Tuning a minibinder against a conserved domain protein

The target is known as a conserved domain protein, and this sequence may be a single domain of it: MQYNEIIKQLREDRDLTQEQIATILNCSQTAYSKYEKGLREISIQNLIKLAKFYNVSMDYITGLTSNPKPNYITKNKIDINNNFGKINIK

The starting design is an 89-residue minibinder: SNLVGFLYFIRSSEEVAMKVGKALVEQLLKKGIKAKMKVTVLPVNSDTVAVLLNVDSKDKKLRRKVKKFFKKNKKDIEKMIEKIIKENQ

Computed backbone of the complex, before any changes:
Amino acid sequence: MQYNEIIKQLREDRDLTQEQIATILNCSQTAYSKYEKGLREISIQNLIKLAKFYNVSMDYITGLTSNPKPNYITKNKIDINNNFGKINIK
Amino acid sequence: SNLVGFLYFIRSSEEVAMKVGKALVEQLLKKGIKAKMKVTVLPVNSDTVAVLLNVDSKDKKLRRKVKKFFKKNKKDIEKMIEKIIKENQ
Repeated sequence: MQYNEIIKQLREDRDLTQEQIATILNCSQTAYSKYEKGLREISIQNLIKLAKFYNVSMDYITGLTSNPKPNYITKNKIDINNNFGKINIK
Repeated sequence: SNLVGFLYFIRSSEEVAMKVGKALVEQLLKKGIKAKMKVTVLPVNSDTVAVLLNVDSKDKKLRRKVKKFFKKNKKDIEKMIEKIIKENQ
């Protein structure tokens, strides 16, 4: 998959709107829509911002791997597995 | 997809944004939601931070319940967020 299709899938998987992602990138919804359609190239800096936002590797978001796991630890997040009603916050 | 996301933009610090994320998780825990939950905090610009709550469950009925909770309680959640921001300013 090419990066434009991957960023569309990441957004749709989370039920997020194009307007919401455009706000993250400080661009118009129309400009963001063109990135997803492959009609406009996204900057590397904006793609890095999306990789951090979705917590995926740059290799994944660029289509070089099918493994979304990042190669480094991201900070400023909470990760909770509440299958049994217990909390483990870091 | 097994995910559902809820995104908020707040005019505050990353530290306060993390407190907002924790409060969102606590709302779902009070409802007895049994799912993986992940909060990501990302600066957007000089005064605004994005808070993304991801809820991950294979149970489609549970994902629908979570969506309905946030839709039904939109104003209450917004008031909770505003209170957290105000208390930490």

The site has a helical part and an extended part. On the helical side, the binder's first strand lies across target residues Asp13, Arg14, Gln20, Thr23 and Ile24, while several binder leucines meet the target's Phe53. On the extended side, the binder's second strand pairs backbone to backbone with the target's stretch from Asn76 to Asn82, and its first helix covers the target's Ile78 and Ile80.

All structures and binding outcomes here are computed predictions, not measurements. Each variant is made from the running best and compared with it.

Q: What happens with aspartate in place of the binder's Ser1?

A: Predicted binding is sharply reduced. Serine rests against the target's Asp13 and hydrogen-bonds to its backbone, whereas the variant cannot be placed reliably on the target. Repulsion between the aspartates is a plausible cause. The starting design stays.

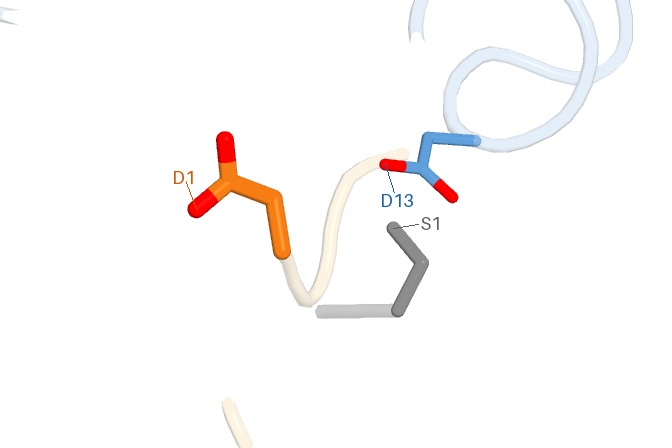
Aspartate in place of Ser1 beside the target's Asp13, with the old side chain gray, the new one orange and the target blue. In every panel, a dashed line is a polar contact in that particular model; only those that persist from model to model count as bonds in the text.

Q: What about tyrosine in place of Val4 and histidine in place of Lys34?

A: The pair is predicted to be tolerated, without gain, and is not kept. On the first strand, tyrosine leans on the target's Asp15, which valine only grazed. The loop histidine stays peripheral, and the binder's nearby Ala35 loses its backbone bond to the target's Asn82, so gains and losses may cancel.

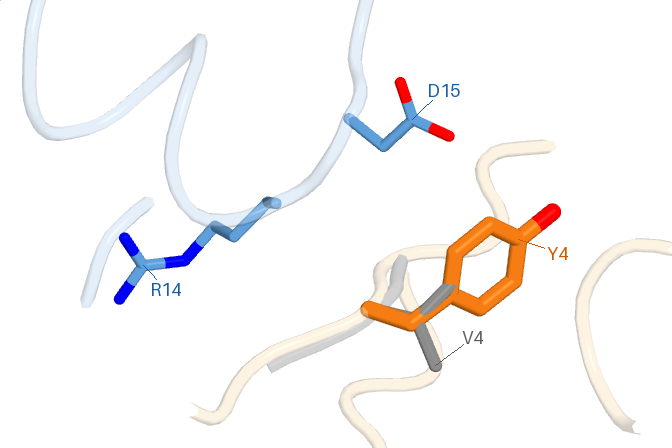
Tyrosine in place of Val4, with the target's Arg14 and Asp15.

Q: How does methionine in place of Leu42 fare?

A: It is predicted to boost binding and becomes the running best. Either side chain reaches from the second strand to the target's Phe53, and the binder's Phe9 now also meets the target's Gln20. Flexible, unbranched methionine may fit around the aromatic ring more easily.

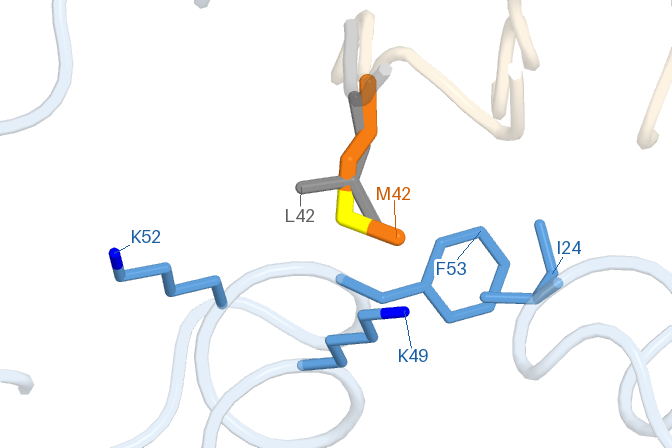
Methionine in place of Leu42, with the target's Ile24, Lys49, Lys52 and Phe53.

Q: What does leucine in place of Lys22 do?

A: Predicted binding is about unchanged, so lysine stays. This first-helix position touches the target's Ile78 either way. Other contacts trade off: the binder's Lys38 gains a salt bridge to the target's Asp79, while its Glu14 loses a hydrogen bond to the target's Asn76.

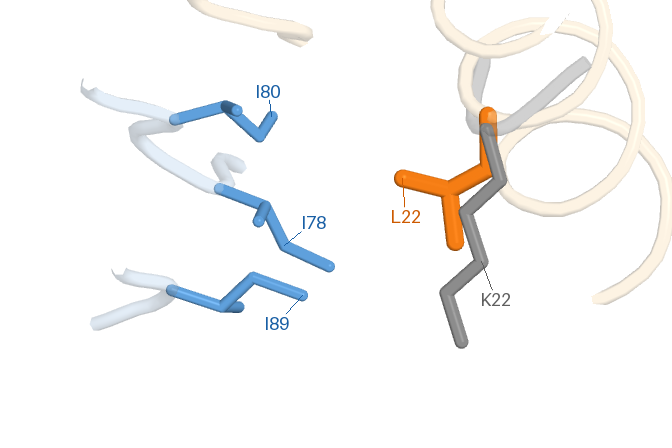
Leucine in place of Lys22, with the target's Ile78, Ile80 and Ile89.

Q: And tyrosine in place of Phe9?

A: This is predicted to be very damaging and is dropped. On the first strand, phenylalanine lies against the target's Gln20, Thr23 and Ile24. Tyrosine swaps the packing on Gln20 for a hydrogen bond to its backbone, which may not repay the cost of taking a hydroxyl out of water.

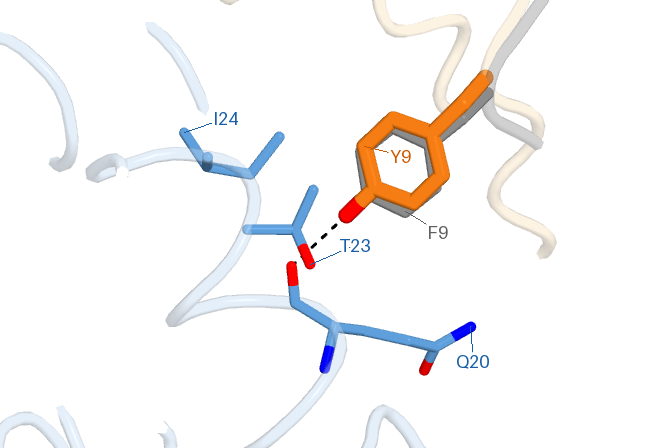
Tyrosine in place of Phe9, with the target's Gln20, Thr23 and Ile24.

Q: What comes of arginine in place of both Lys38 and Lys67?

A: Predicted binding is improved, and both mutations join the running best. On the second strand, Arg38 forms a salt bridge with the target's Asp79, where lysine only made contact, and reaches the target's Asn55, though it nears the like charge of the target's Lys77. On the second helix, Arg67 preserves a salt bridge to the target's Asp15. This variant cannot separate their contributions.

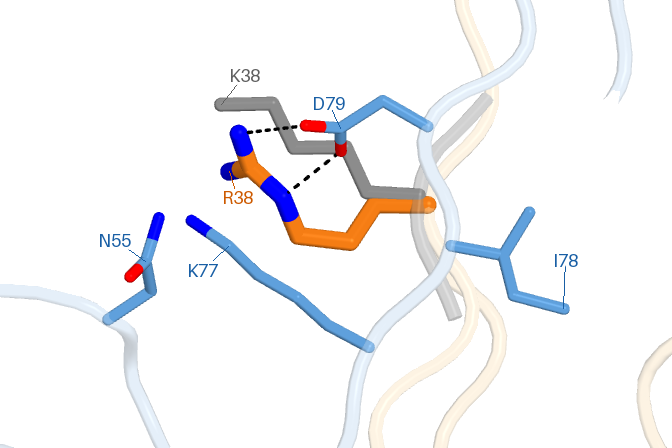
Arginine in place of Lys38, with the target's Asn55, Lys77, Ile78 and Asp79.

Q: With those arginines present, what does leucine in place of Lys22 do?

A: It is now predicted to be advantageous and is carried forward. Leucine sits against the target's Ile78, as lysine did, and is a natural partner for that nonpolar side chain. The contacts do not explain why it helps only in this background.

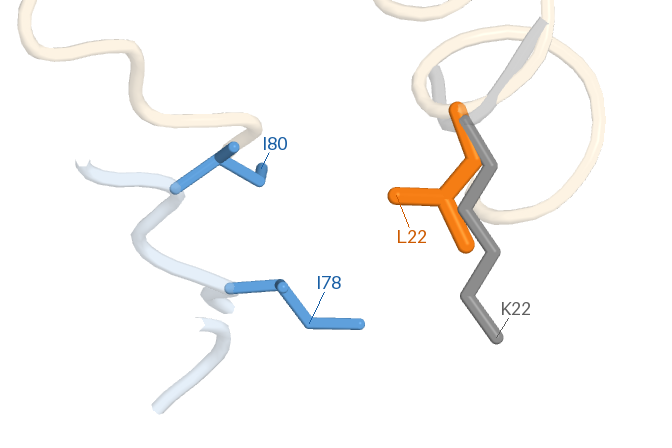
Leucine in place of Lys22, with the target's Ile78 and Ile80.

Q: How about aspartate in place of Thr40?

A: The mutation is predicted to diminish binding greatly, and threonine stays. From the second strand, threonine only brushes the target, while aspartate forms a salt bridge with the target's Lys77. However, the binder's Val41 loses a hydrogen bond to the target's Asn76. Aspartate generally suits strands poorly and may strain this one.

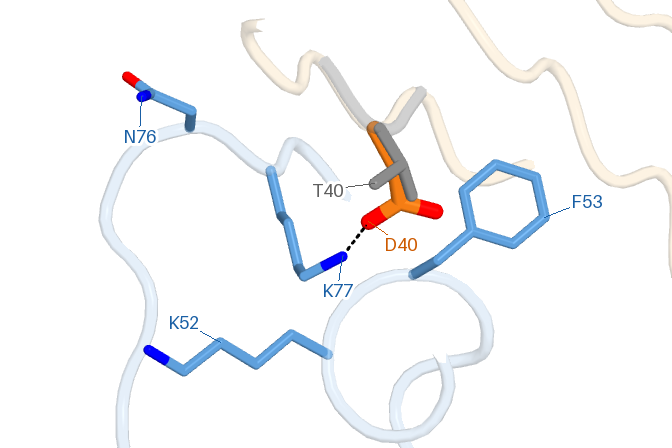
Aspartate in place of Thr40, with the target's Lys52, Phe53, Asn76 and Lys77.

Q: What happens with tyrosine in place of Phe69?

A: Predicted binding is essentially unchanged, and the variant is set aside. Neither residue makes lasting contact with the target from this spot on the second helix.

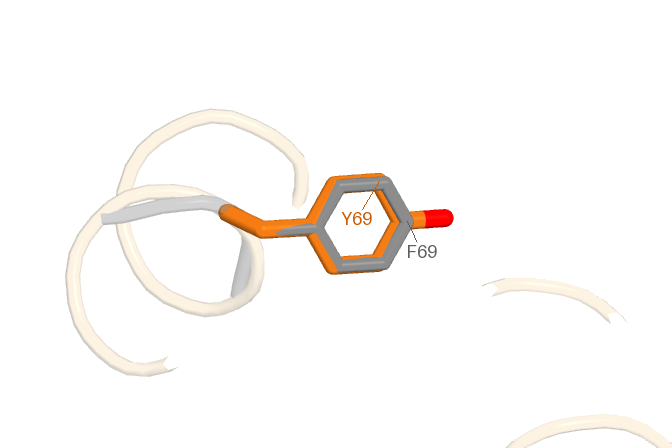
Tyrosine in place of Phe69, with no target residue near enough to draw.

Q: What about arginine in place of both Lys36 and Thr48?

A: The pair is predicted to be neutral and is not kept. On the second strand, Arg36 firms up a faint contact with the target's Asn81. On the third, Arg48 just reaches the target's Thr23. The binder's Val44 loses its hydrogen bond to the target's Asn26, perhaps offsetting these gains.

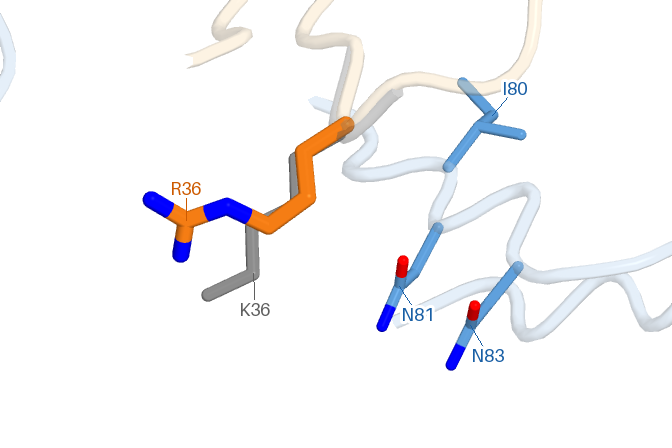
Arginine in place of Lys36, with the target's Ile80, Asn81 and Asn83.

Q: How do tryptophan in place of Met37 and leucine in place of Val39 fare?

A: Together they are predicted to be highly damaging, and both are dropped. These second-strand residues keep their backbone pairing and now press on the target's Ile80, but the binder's Met18 and Leu22 lose touch with the target's Lys77 and Ile78, respectively. The added bulk may displace the first helix, though neither mutation can be blamed alone.

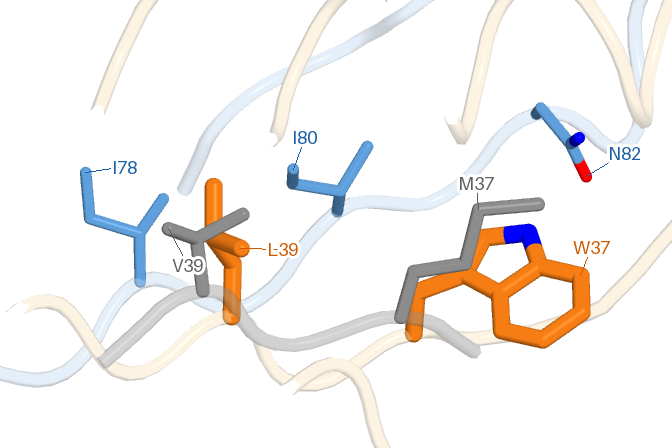
Tryptophan in place of Met37 and leucine in place of Val39, with the target's Ile78, Ile80 and Asn82.

Q: What follows from proline in place of Arg11 and valine in place of Ile85?

A: Predicted binding stays about level, and the running best stands. The positions lie on the first strand and second helix, and neither engages the target consistently before or after.

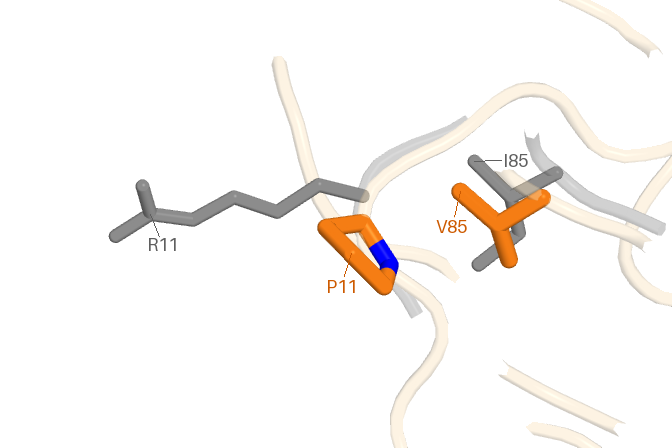
Proline in place of Arg11 and valine in place of Ile85, with no target residue in drawing range.

Q: And isoleucine in place of Val39?

A: It is predicted to be tolerated, with no advantage, so valine stays. Isoleucine keeps the backbone bond to the target's Ile78 and adds packing against that residue and the target's Ile80. There seems to be room for it, but little reward for filling the space.

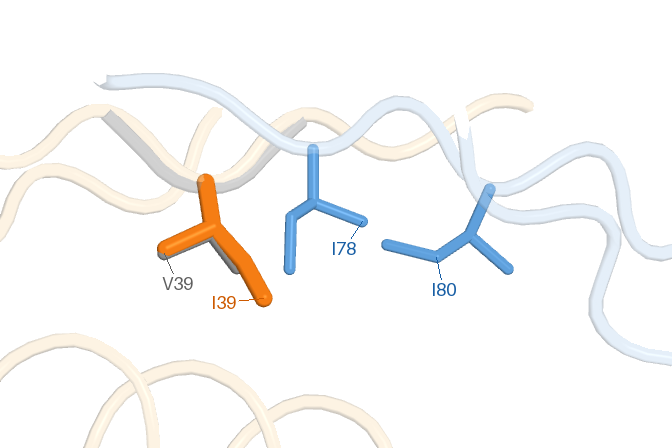
Isoleucine in place of Val39, with the target's Ile78 and Ile80.

Q: What does histidine in place of Lys36 do?

A: Predicted binding is much the same, and the mutation is not adopted. Lysine skims the target's Ile80 and Asn81, whereas histidine hydrogen-bonds to the target's Asp79. That bond may merely replace bonding to water.

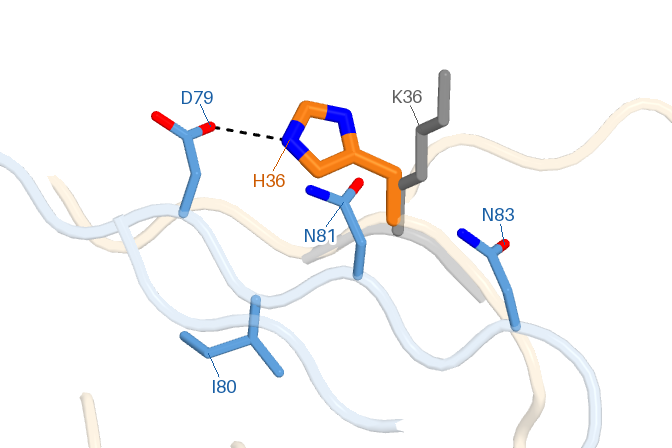
Histidine in place of Lys36, with the target's Asp79, Ile80, Asn81 and Asn83.

Q: What about glutamate in place of Leu7, with isoleucine in place of Val39?

A: Predicted binding is severely reduced, and the variant is dropped. No dependable model of the complex emerges. Since the isoleucine alone is tolerated, suspicion falls on glutamate, which puts a charge where the first strand's leucine nestled against the target's Gln20 and Phe53.

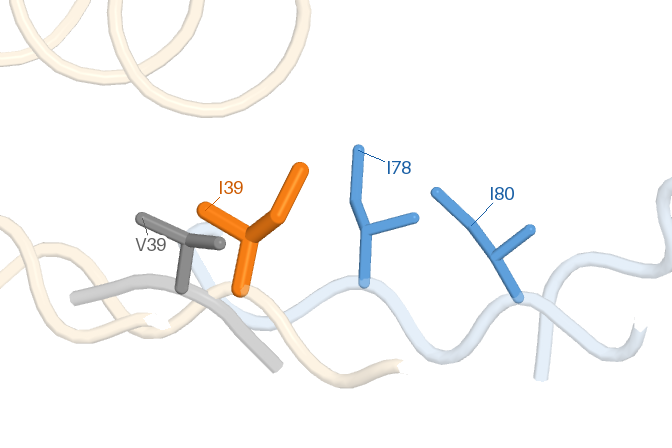
Isoleucine in place of Val39, beside the target's Ile78 and Ile80.

Q: How do alanine in place of Val41 and aspartate in place of Asn54 fare?

A: They are predicted to be tolerated together, without displacing the running best. Alanine keeps the second strand's hydrogen bonding to the target's Asn76 but gives up the packing. On the third strand, aspartate adds a salt bridge to an existing contact with the target's Arg14. The effects may cancel, or both may be small.

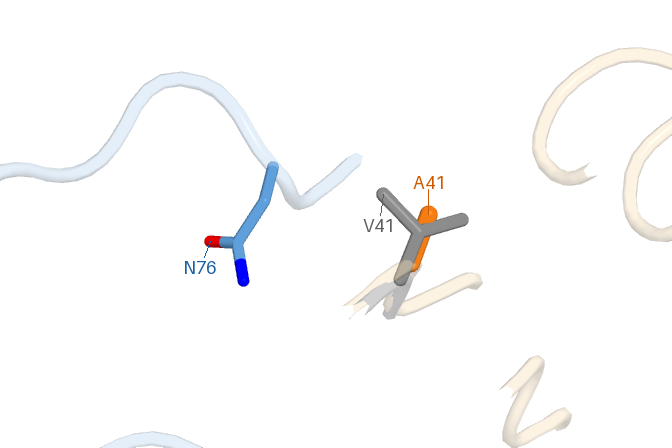
Alanine in place of Val41, with the target's Asn76.

Q: What happens with lysine in place of Arg38?

A: This reversal is predicted to diminish binding, so arginine stays. Lysine still forms the salt bridge to the target's Asp79 but lacks arginine's contact with the target's Asn55 and Lys77. This isolates position 38 and suggests that arginine's reach and broad tip matter beyond its charge.

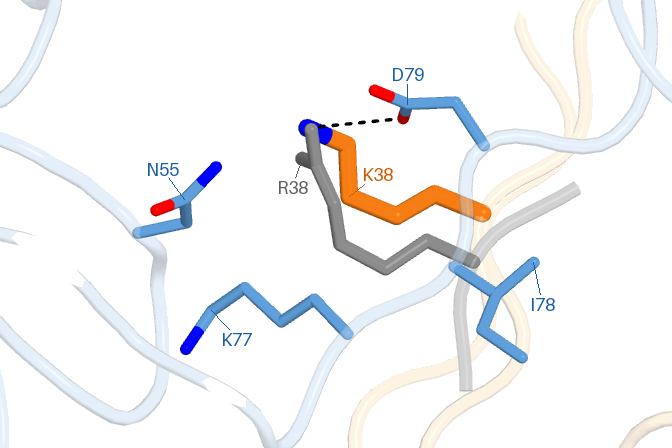
Lysine in place of Arg38, with the target's Asn55, Lys77, Ile78 and Asp79.

Q: How about valine in place of Leu52?

A: Predicted binding is greatly reduced, and leucine is retained. From the third strand, leucine spans the target's Leu16 and Phe53. Shorter valine reaches only the latter, and the binder's Leu7 also loses contact with that ring, suggesting a loosened hydrophobic cluster.

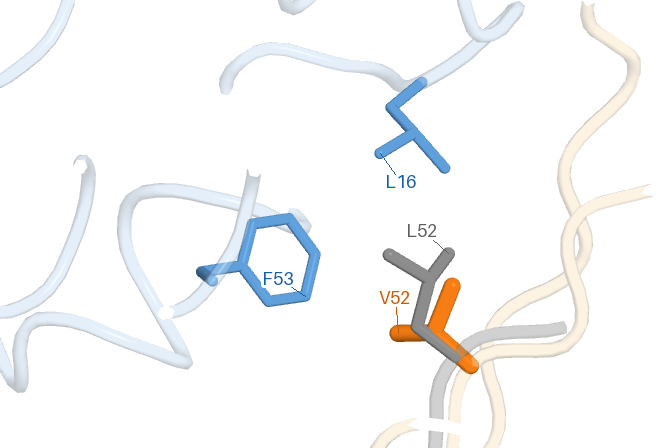
Valine in place of Leu52, with the target's Leu16 and Phe53.

Q: What does glutamate in place of Leu3 do?

A: It is predicted to be strongly damaging and is not kept. Both side chains lie along the target's Arg14, and glutamate adds a salt bridge. Yet the binder's Ser1 loses its hydrogen bond to the target's Asp13, so the new charge may unsettle the start of the first strand.

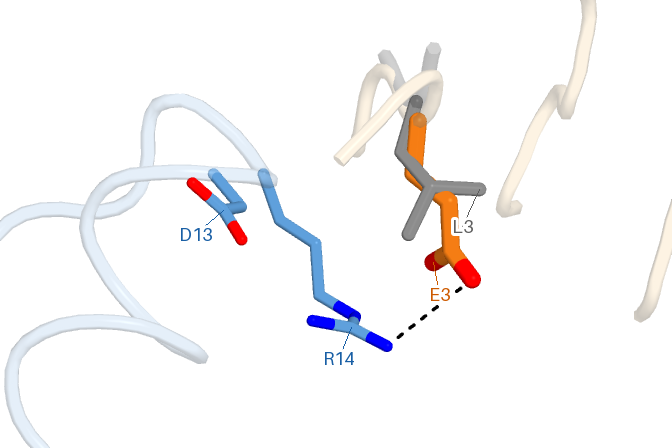
Glutamate in place of Leu3, with the target's Asp13 and Arg14.

The best design overall has leucine in place of Lys22, methionine in place of Leu42, and arginine in place of both Lys38 and Lys67. Its predicted binding is much improved over the start, and its interface is modelled with confidence.

Its sequence is: SNLVGFLYFIRSSEEVAMKVGLALVEQLLKKGIKAKMRVTVMPVNSDTVAVLLNVDSKDKKLRRKVRKFFKKNKKDIEKMIEKIIKENQ

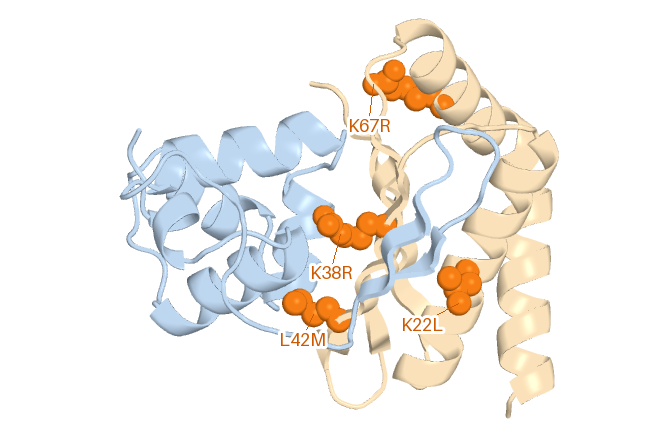
The whole final complex, with the target pale blue, the binder pale orange and the mutated side chains as orange spheres.

On the target's helical side, the predictions favor nonpolar side chains with enough reach: the binder's Leu7, Met42 and Leu52 around the target's Phe53, its Phe9 against the target's Thr23 and Ile24, and its Leu3 along the target's Arg14. They also prefer serine to aspartate at binder position 1. Lysine or arginine at position 67 pairs with the target's Asp15, though that mutation is never tested alone.

On the extended side, the favored design pairs its backbone with the target through binder positions 35, 37, 39 and 41. It uses arginine at 38 to engage the target's Asp79 and nearby residues and, with both new arginines present, leucine at 22 against the target's Ile78.

The predictions argue against acidic residues at binder positions 1, 3, 40 and probably 7, a ring hydroxyl at 9, a shorter side chain at 52, and extra bulk at 37 and 39 together. They favor preserving the existing fit, since a new salt bridge or hydrogen bond can come with a large loss in predicted binding.